Client: How does a small binder grip a site that mixes greasy side chains with acidic ones? The target is a bacterial polymerase beta nucleotidyltransferase domain-containing protein, and the binder is a two-helix minibinder.

Target sequence: MRIELIDKIKKVLSENEHIIFAYLFGSFMKSEIYNDIDIAVYCNEPLENPFEVTSDLKMALSEATGLYPDFFDITLINYSLKSDRADSLLILYEIFNGFLLLDRNPHLRTSLIEKISLQLREIEGILKEVFA

Starting binder: MSRHMSPAARRRRRAIIREGKKLAAIFEEFIDEQEKSGGFSPEEAKEAREILALIVFELIVKLL

Predicted structure:
């Protein structure tokens, strides 16, 4: 049942040519009981209408799975990467430790992971010294 | 961590650590006072310290 749901999600994502890579993360990854399904997508640029992108994806996922569109929480990795907020760095860490659903450009994906990992390592070092 | 940190970057890092320690000390003293006086339960004090860590993390992100 869970494998069948993931296969449907993968199919919908693969049919969207704008998506370069995608991850499953959040409570669905950690529990048999969940209120939503967290999916993170990285899209080719430019992103002219991000709300339309996420809304269209939720509707396609709903049609394929039979779940309400609001069961799907879509995170645009592109915007998380451009943010200077701490919560954006933390969600990226969680996303990249999630389940890989689609990957059309492994070199880009791994370079982004390395960039975020190096940044978090520097911040962690400073934080450890502050509270030492 | 970084092998090629410039002298200016090294000074910036040290300044961030120094000011972060000052901020943390102020908040820790407040949290300790509230826990001692019964203003915070042990659970509330733990949550407050976790929030402090997140505040300092956010400041580091902004200052780097």
């Amino acid at each position: 049942m869970r494998i069948e749901l993931i296969d449907k999600i993968k199919k919908v994502l693969s049919e969207n040519e704008h998506i370069i890579f995608a991850y499953l993360f959040g409570s669905f990854m950690k529990s048999e009981i969940y209120n939503d399904i967290d999916i993170a997508v990285y899209c080719n640029e430019p992103l002219e209408n991000p709300f339309e992108v996420t809304s269209d994806l939720k509707m396609a996922l709903s049609e394929a799975t039979g779940l309400y569109p609001d069961f799907f929480d879509i995170t645009l990795i592109n915007y998380s990467l451009k943010s200077d907020r701490a919560d954006s760095l933390l969600i990226l860490y969680e996303i990249f430790n999630g389940f890989l659903l689609l990957d059309r450009n492994p070199h880009l994906r791994t370079s982004l992971i390395e960039k975020i990992s190096l940044q978090l390592r520097e911040i962690e070092g400073i934080l450890k010294e502050v509270f030492a | 961590m970084s092998r090629h940190m410039s002298p200016a970057a090294r000074r910036r890092r040290r300044a961030i650590i120094r000011e972060g320690k000052k901020l943390a000390a102020i908040f820790e003293e407040f949290i300790d006072e509230q826990e001692k006086s019964g203003g915070f339960s042990p659970e509330e004090a733990k949550e407050a310290r976790e929030i402090l860590a997140l505040i300092v993390f956010e400041l580091i992100v902004k200052l780097l």

Consultant: It has to cover the nonpolar surface while leaving the acids with water or a partner. Here the target offers Ala86, Leu90, Leu120, Ile123, Ile126, Leu127, Val130 and Phe131, alongside Asp84, Glu122 and Glu129. Residues numbered 84 and above are the target's, and those up to 64 are the binder's. All structures and binding changes here are a model's predictions, not measurements. Each design is compared with the reference, the best so far.

Client: What does L54R do? Leu54, in the second helix, has no lasting contact with the target.

Consultant: Predicted binding is essentially unchanged. Arginine finds no partner either, so the starting binder remains the reference.

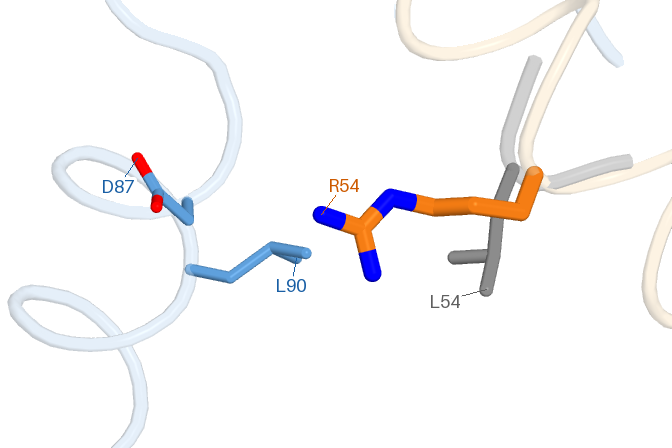
L54R near the target's Asp87 and Leu90, with the old side chain gray, the new one orange and target residues blue. In every panel, a dashed line is a polar contact in that particular model; some don't hold up in repeat predictions, and the text doesn't count them.

Client: And R13W with E28Y, in the first helix? Arg13 lies against the target's Ile126 and forms a salt bridge with Glu129, while Glu28 grazes Phe131.

Consultant: The modelled interaction gets much weaker, and the binder cannot be placed reliably. Tryptophan cannot make that salt bridge, a plausible cost, but either substitution could be responsible.

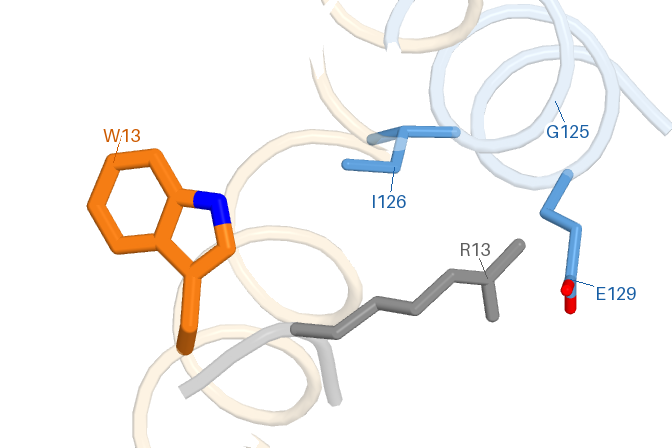
R13W, overlaid on the reference pose, with the target's Gly125, Ile126 and Glu129.

Client: What about L54Y, at that leucine with no regular partner?

Consultant: It comes out ahead in the prediction and becomes the reference. Tyr54 reaches the target's Leu90, and the binder's Phe57 adds Leu127. The ring probably covers nonpolar surface that neither leucine nor arginine holds onto.

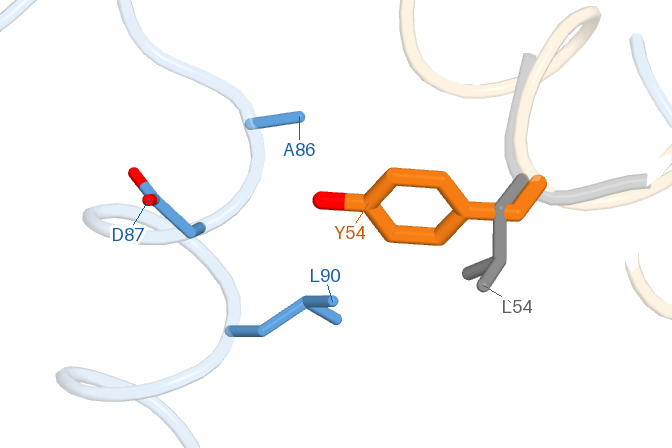
L54Y beside the target's Ala86, Asp87 and Leu90.

Client: How does I60N fare? Ile60, in the second helix, nestles against the target's Ile123, Ile126 and Leu127.

Consultant: It is predicted to weaken binding sharply, leaving no trustworthy arrangement of the complex. An amide among those hydrocarbons would probably give up water without gaining hydrogen bonds.

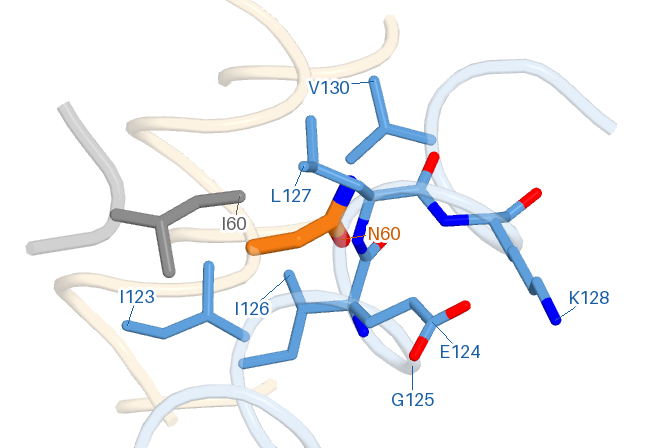
I60N, overlaid on the reference pose, with target residues including Ile123, Ile126 and Leu127.

Client: And S37T? Ser37, late in the first helix, sits clear of the target.

Consultant: The prediction hardly moves. Threonine is equally out of reach, and the reference stands.

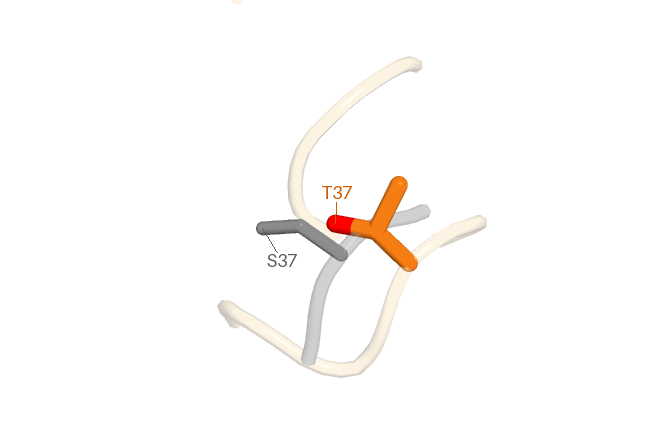
S37T, with no target residue near enough to draw.

Client: What about K46Q? Lys46, in the second helix, has no target partner.

Consultant: The design comes out level in the prediction and is not kept. Glutamine also stays off the interface, so this charge seems dispensable.

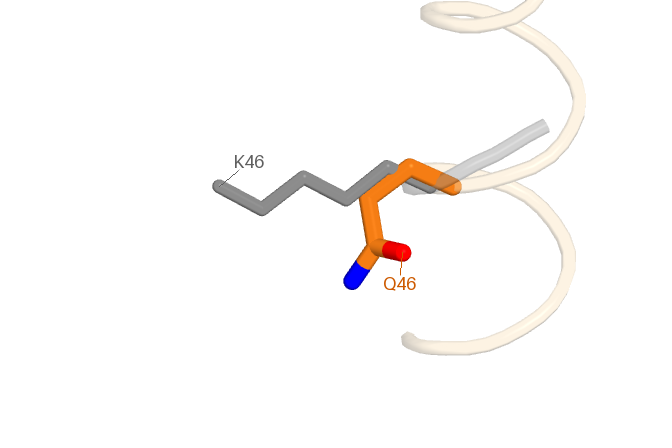
K46Q, with no target residue close enough to show.

Client: What happens with I60L and L64I? Ile60 meets the target's Ile123, Ile126 and Leu127, and Leu64, at the binder's tip, meets Glu122 and Ile126.

Consultant: The modelled interaction gets stronger, and both enter the reference. Leu60 keeps the same partners, Ile64 adds Ile123, and the binder's Phe57 picks up Leu120. Moving the branch points while staying hydrophobic may improve the fit, though neither substitution can be credited alone.

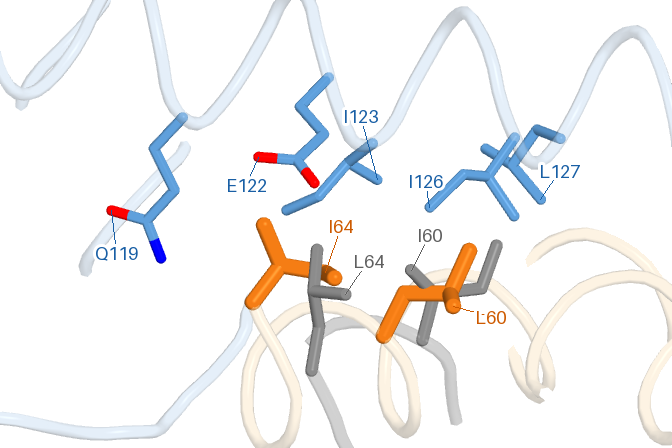
I60L and L64I against the target's Gln119, Glu122, Ile123, Ile126 and Leu127.

Client: And A25N? Ala25, in the first helix, doesn't engage the target.

Consultant: Predicted binding stays about the same. Asparagine doesn't engage it either, and the reference is unchanged.

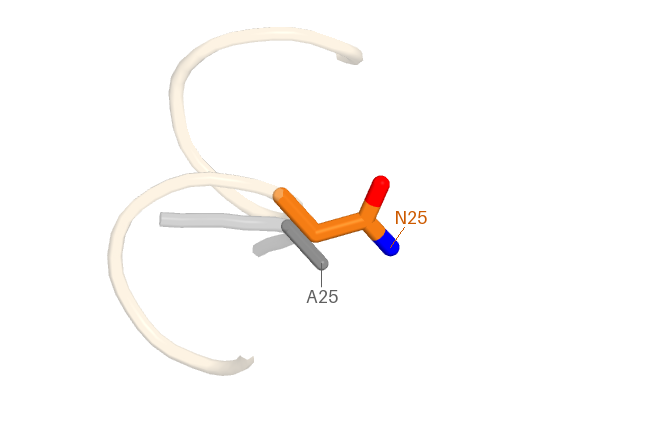
A25N, with no target residue within drawing range.

Client: What does A53Q do? Ala53, in the second helix, touches the target's Phe131.

Consultant: It is predicted to strengthen binding, and joins the reference. Gln53 still touches Phe131, and the binder's Arg13 gains a salt bridge with Glu122. The longer side chain may cover the ring better or nudge the binder's position, but the contacts don't settle why.

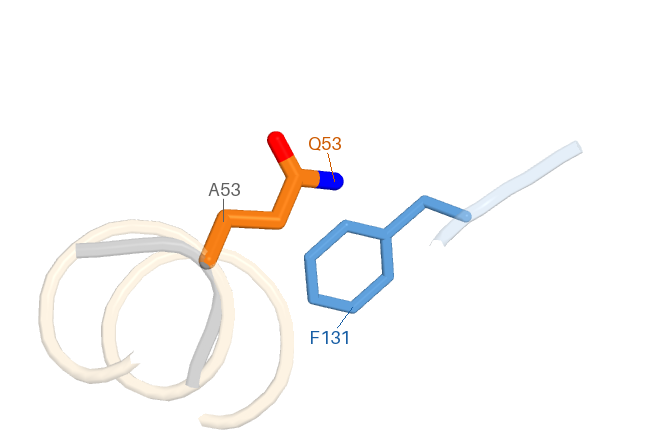
A53Q next to the target's Phe131.

Client: And I17Q with Q53V? Ile17, in the first helix, rests on the target's Ile126 and Glu129, and Gln53 on Phe131.

Consultant: The pair falls far behind in the prediction, with no dependable binding mode. Glutamine makes a greasy contact polar, and valine is shorter and less suited to a helix, so either could hurt.

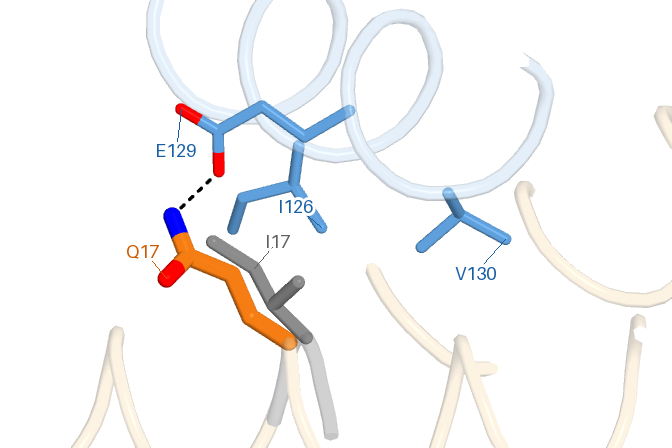
I17Q by the target's Ile126, Glu129 and Val130.

Client: What about K21E? Lys21, in the first helix, lies along the target's Val130.

Consultant: The modelled interaction gets far weaker. Glu21 still meets Val130, and the binder's Glu28 settles against Phe131, but Arg13 loses Ile126 and Glu129, and Ile17 loses Glu129 too. Repulsion between the new acid and Glu129 probably shifts the helix.

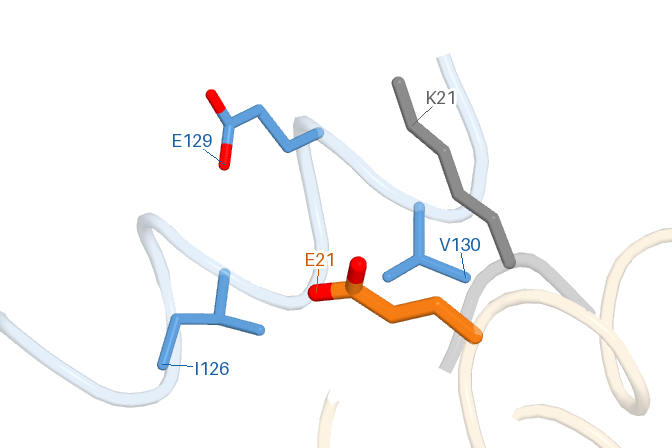
K21E near the target's Ile126, Glu129 and Val130.

Client: How about R13W with K62R? Arg13 now bridges to the target's Glu122 and Glu129 and touches Ile126. Lys62, in the second helix, leans on Asp84 and pairs with its charge.

Consultant: This is predicted to weaken binding greatly, and the binder's placement becomes uncertain. K62R keeps its positive charge, so suspicion falls on the loss of Arg13, without proof.

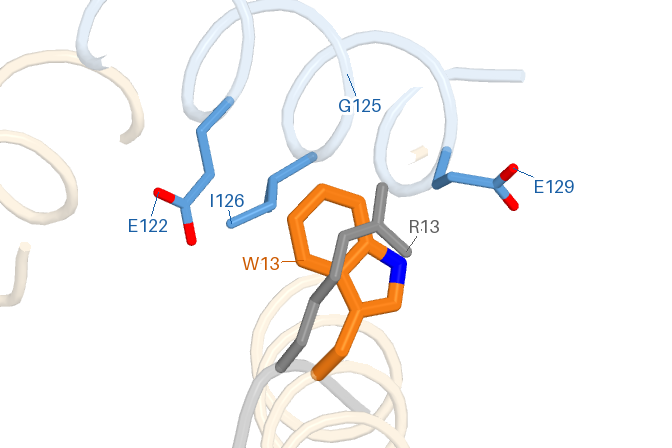
R13W with the target's Glu122, Gly125, Ile126 and Glu129.

Client: And F57I? Phe57, in the second helix, fits among the target's Ala86, Leu90, Leu120, Ile123 and Leu127.

Consultant: It comes out far behind in the prediction. Ile57 retains only Leu127. The binder's Val61 trades Leu89 for Asp84, and Ile64 loses Ile123 and Ile126, while Glu58 and Lys62 gain hydrogen bonds to the backbone of Ala86 and Asp84, respectively. Isoleucine seems too small to span the pocket, and those bonds don't compensate.

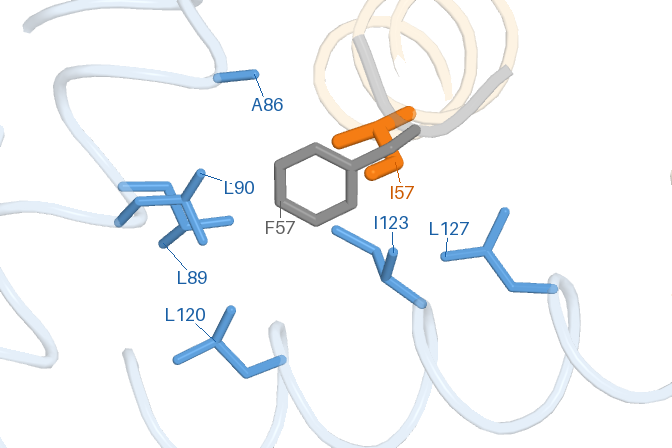
F57I among the target's Ala86, Leu89, Leu90, Leu120, Ile123 and Leu127.

Client: What do M1S and K62P do? Met1, at the binder's start, is free of the target, while Lys62 has its salt bridge with Asp84.

Consultant: The modelled interaction gets much weaker. Ser1 stays free, and Pro62 only brushes Asp84. Proline is the likelier cause, since it removes the charge and may distort the helix end.

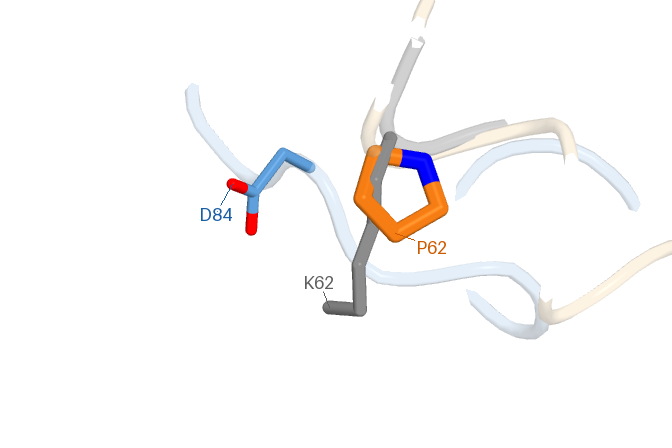
K62P beside the target's Asp84.

Client: And I17L with Y54I? Ile17 contacts the target's Ile126 and Glu129, and Tyr54 now just skims Ala86, Asp87 and Leu90.

Consultant: They are predicted to weaken binding substantially. Leu17 keeps the same partners, whereas Ile54 no longer holds any. Losing the ring would fit the earlier L54Y result, although leucine's different shape at 17 may also matter.

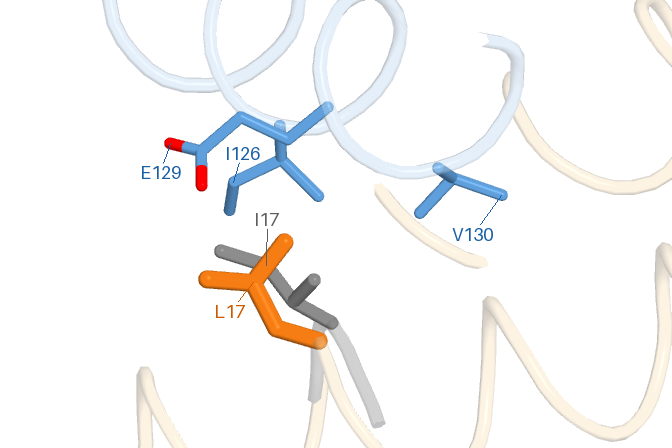
I17L against the target's Ile126, Glu129 and Val130.

Client: What about R3E with I64M? Arg3, near the binder's start, has no target partner, and Ile64 touches Glu122, Ile123 and Ile126.

Consultant: That design comes out behind in the prediction. Glu3 remains unengaged, and Met64 keeps Glu122 and Ile126 but misses Ile123, as leucine did. Isoleucine's shape may suit this spot, though added negative charge could also count against an acidic site.

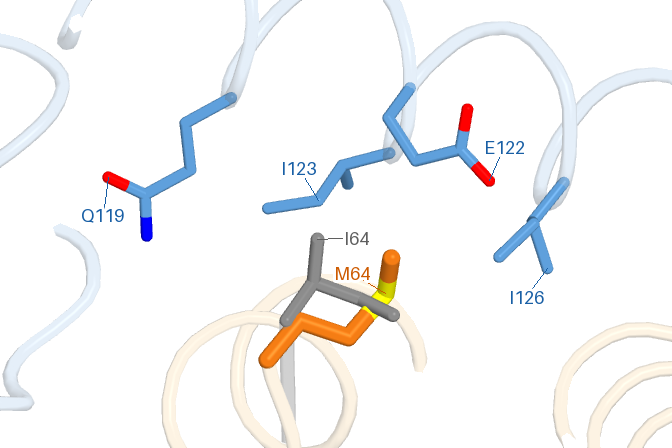
I64M with the target's Gln119, Glu122, Ile123 and Ile126.

Client: How do R13F and A24L fare? Arg13 touches the target's Ile126 and bridges to Glu122 and Glu129, while Ala24, in the first helix, abuts Phe131.

Consultant: The modelled interaction gets far weaker, and no convincing complex emerges. Phenylalanine cannot pair with the acids, and leucine may crowd Phe131. The two effects can't be separated.

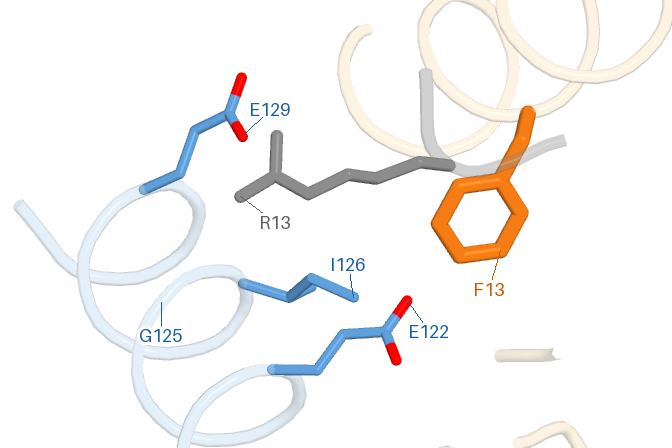
R13F near the target's Glu122, Gly125, Ile126 and Glu129.

Client: And G20F with E28M? In the first helix, Gly20 lightly touches the target's Val130, and Glu28 grazes Phe131.

Consultant: The pair lands far behind in the prediction. Met28 sits against Phe131, but Phe20 finds no stable partner. The binder's Lys21 gains a salt bridge with Glu129 and Ile64 reaches Gln119, yet Arg13 loses Ile126 and Glu129, and Ile17 loses Glu129. A ring in glycine's place may push the helix aside, though methionine could contribute.

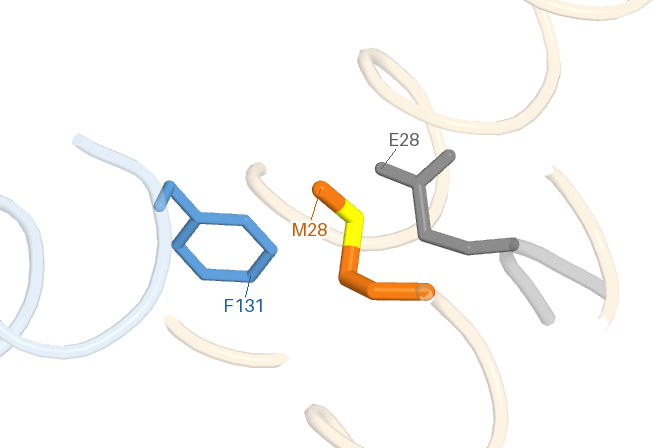
E28M beside the target's Phe131.

Client: What about I17N with K62N? Ile17 rests on the target's Ile126 and Glu129, and Lys62 pairs with Asp84.

Consultant: They are predicted to weaken binding severely, and the model cannot place the binder with assurance. The design sacrifices both a hydrophobic contact and a salt bridge, and either may matter.

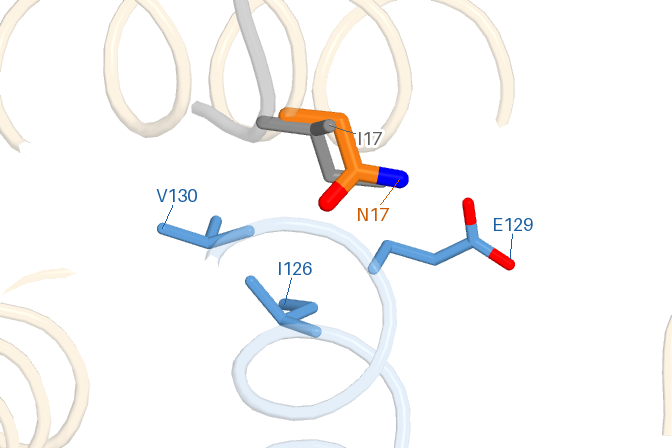
I17N by the target's Ile126, Glu129 and Val130.

Client: Which design is best overall?

Consultant: The one carrying A53Q, L54Y, I60L and L64I. It comes out far ahead of the start in the prediction, with a confidently modelled interface.

Final binder: MSRHMSPAARRRRRAIIREGKKLAAIFEEFIDEQEKSGGFSPEEAKEAREILQYIVFELLVKLI

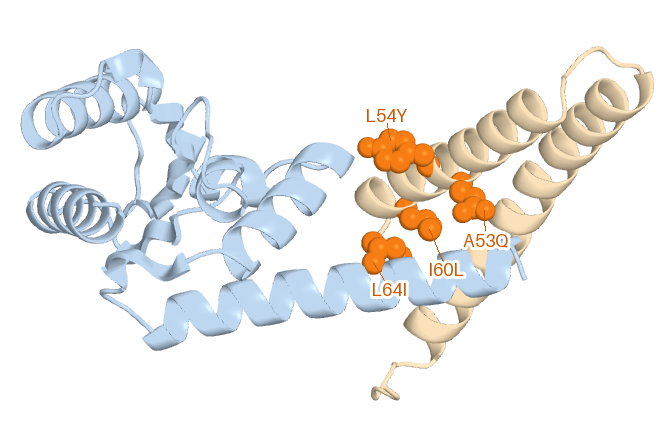
The final complex, with the target pale blue, the binder pale orange and side chains that differ from the start as orange spheres.

Client: So what does this target want from a binder?

Consultant: The predictions favor a hydrophobic center on the binder's second helix: a large ring at 57 reaching from the target's Leu90 to Leu127, and leucine at 60 with isoleucine at 64 covering Ile123 and Ile126. Tyrosine at 54 helps near Leu90, and glutamine at 53 beside Phe131, a ring that the binder's Ala24, Leu52 and Val56 also contact.

Around that center, they favor positive side chains: Arg13 for the target's Glu122 and Glu129, Lys62 for Asp84, and Lys21 by Val130, with a nonpolar Ile17 over Ile126. The evidence for 13, 17 and 62 is softer because they only change alongside other positions.

They argue against a polar amide at 60, a smaller side chain at 57 and an acid at 21, and more tentatively against bulk at 20 or 24 and proline at 62. Positions 25, 37 and 46 tolerate the substitutions tried, but offer no predicted gain.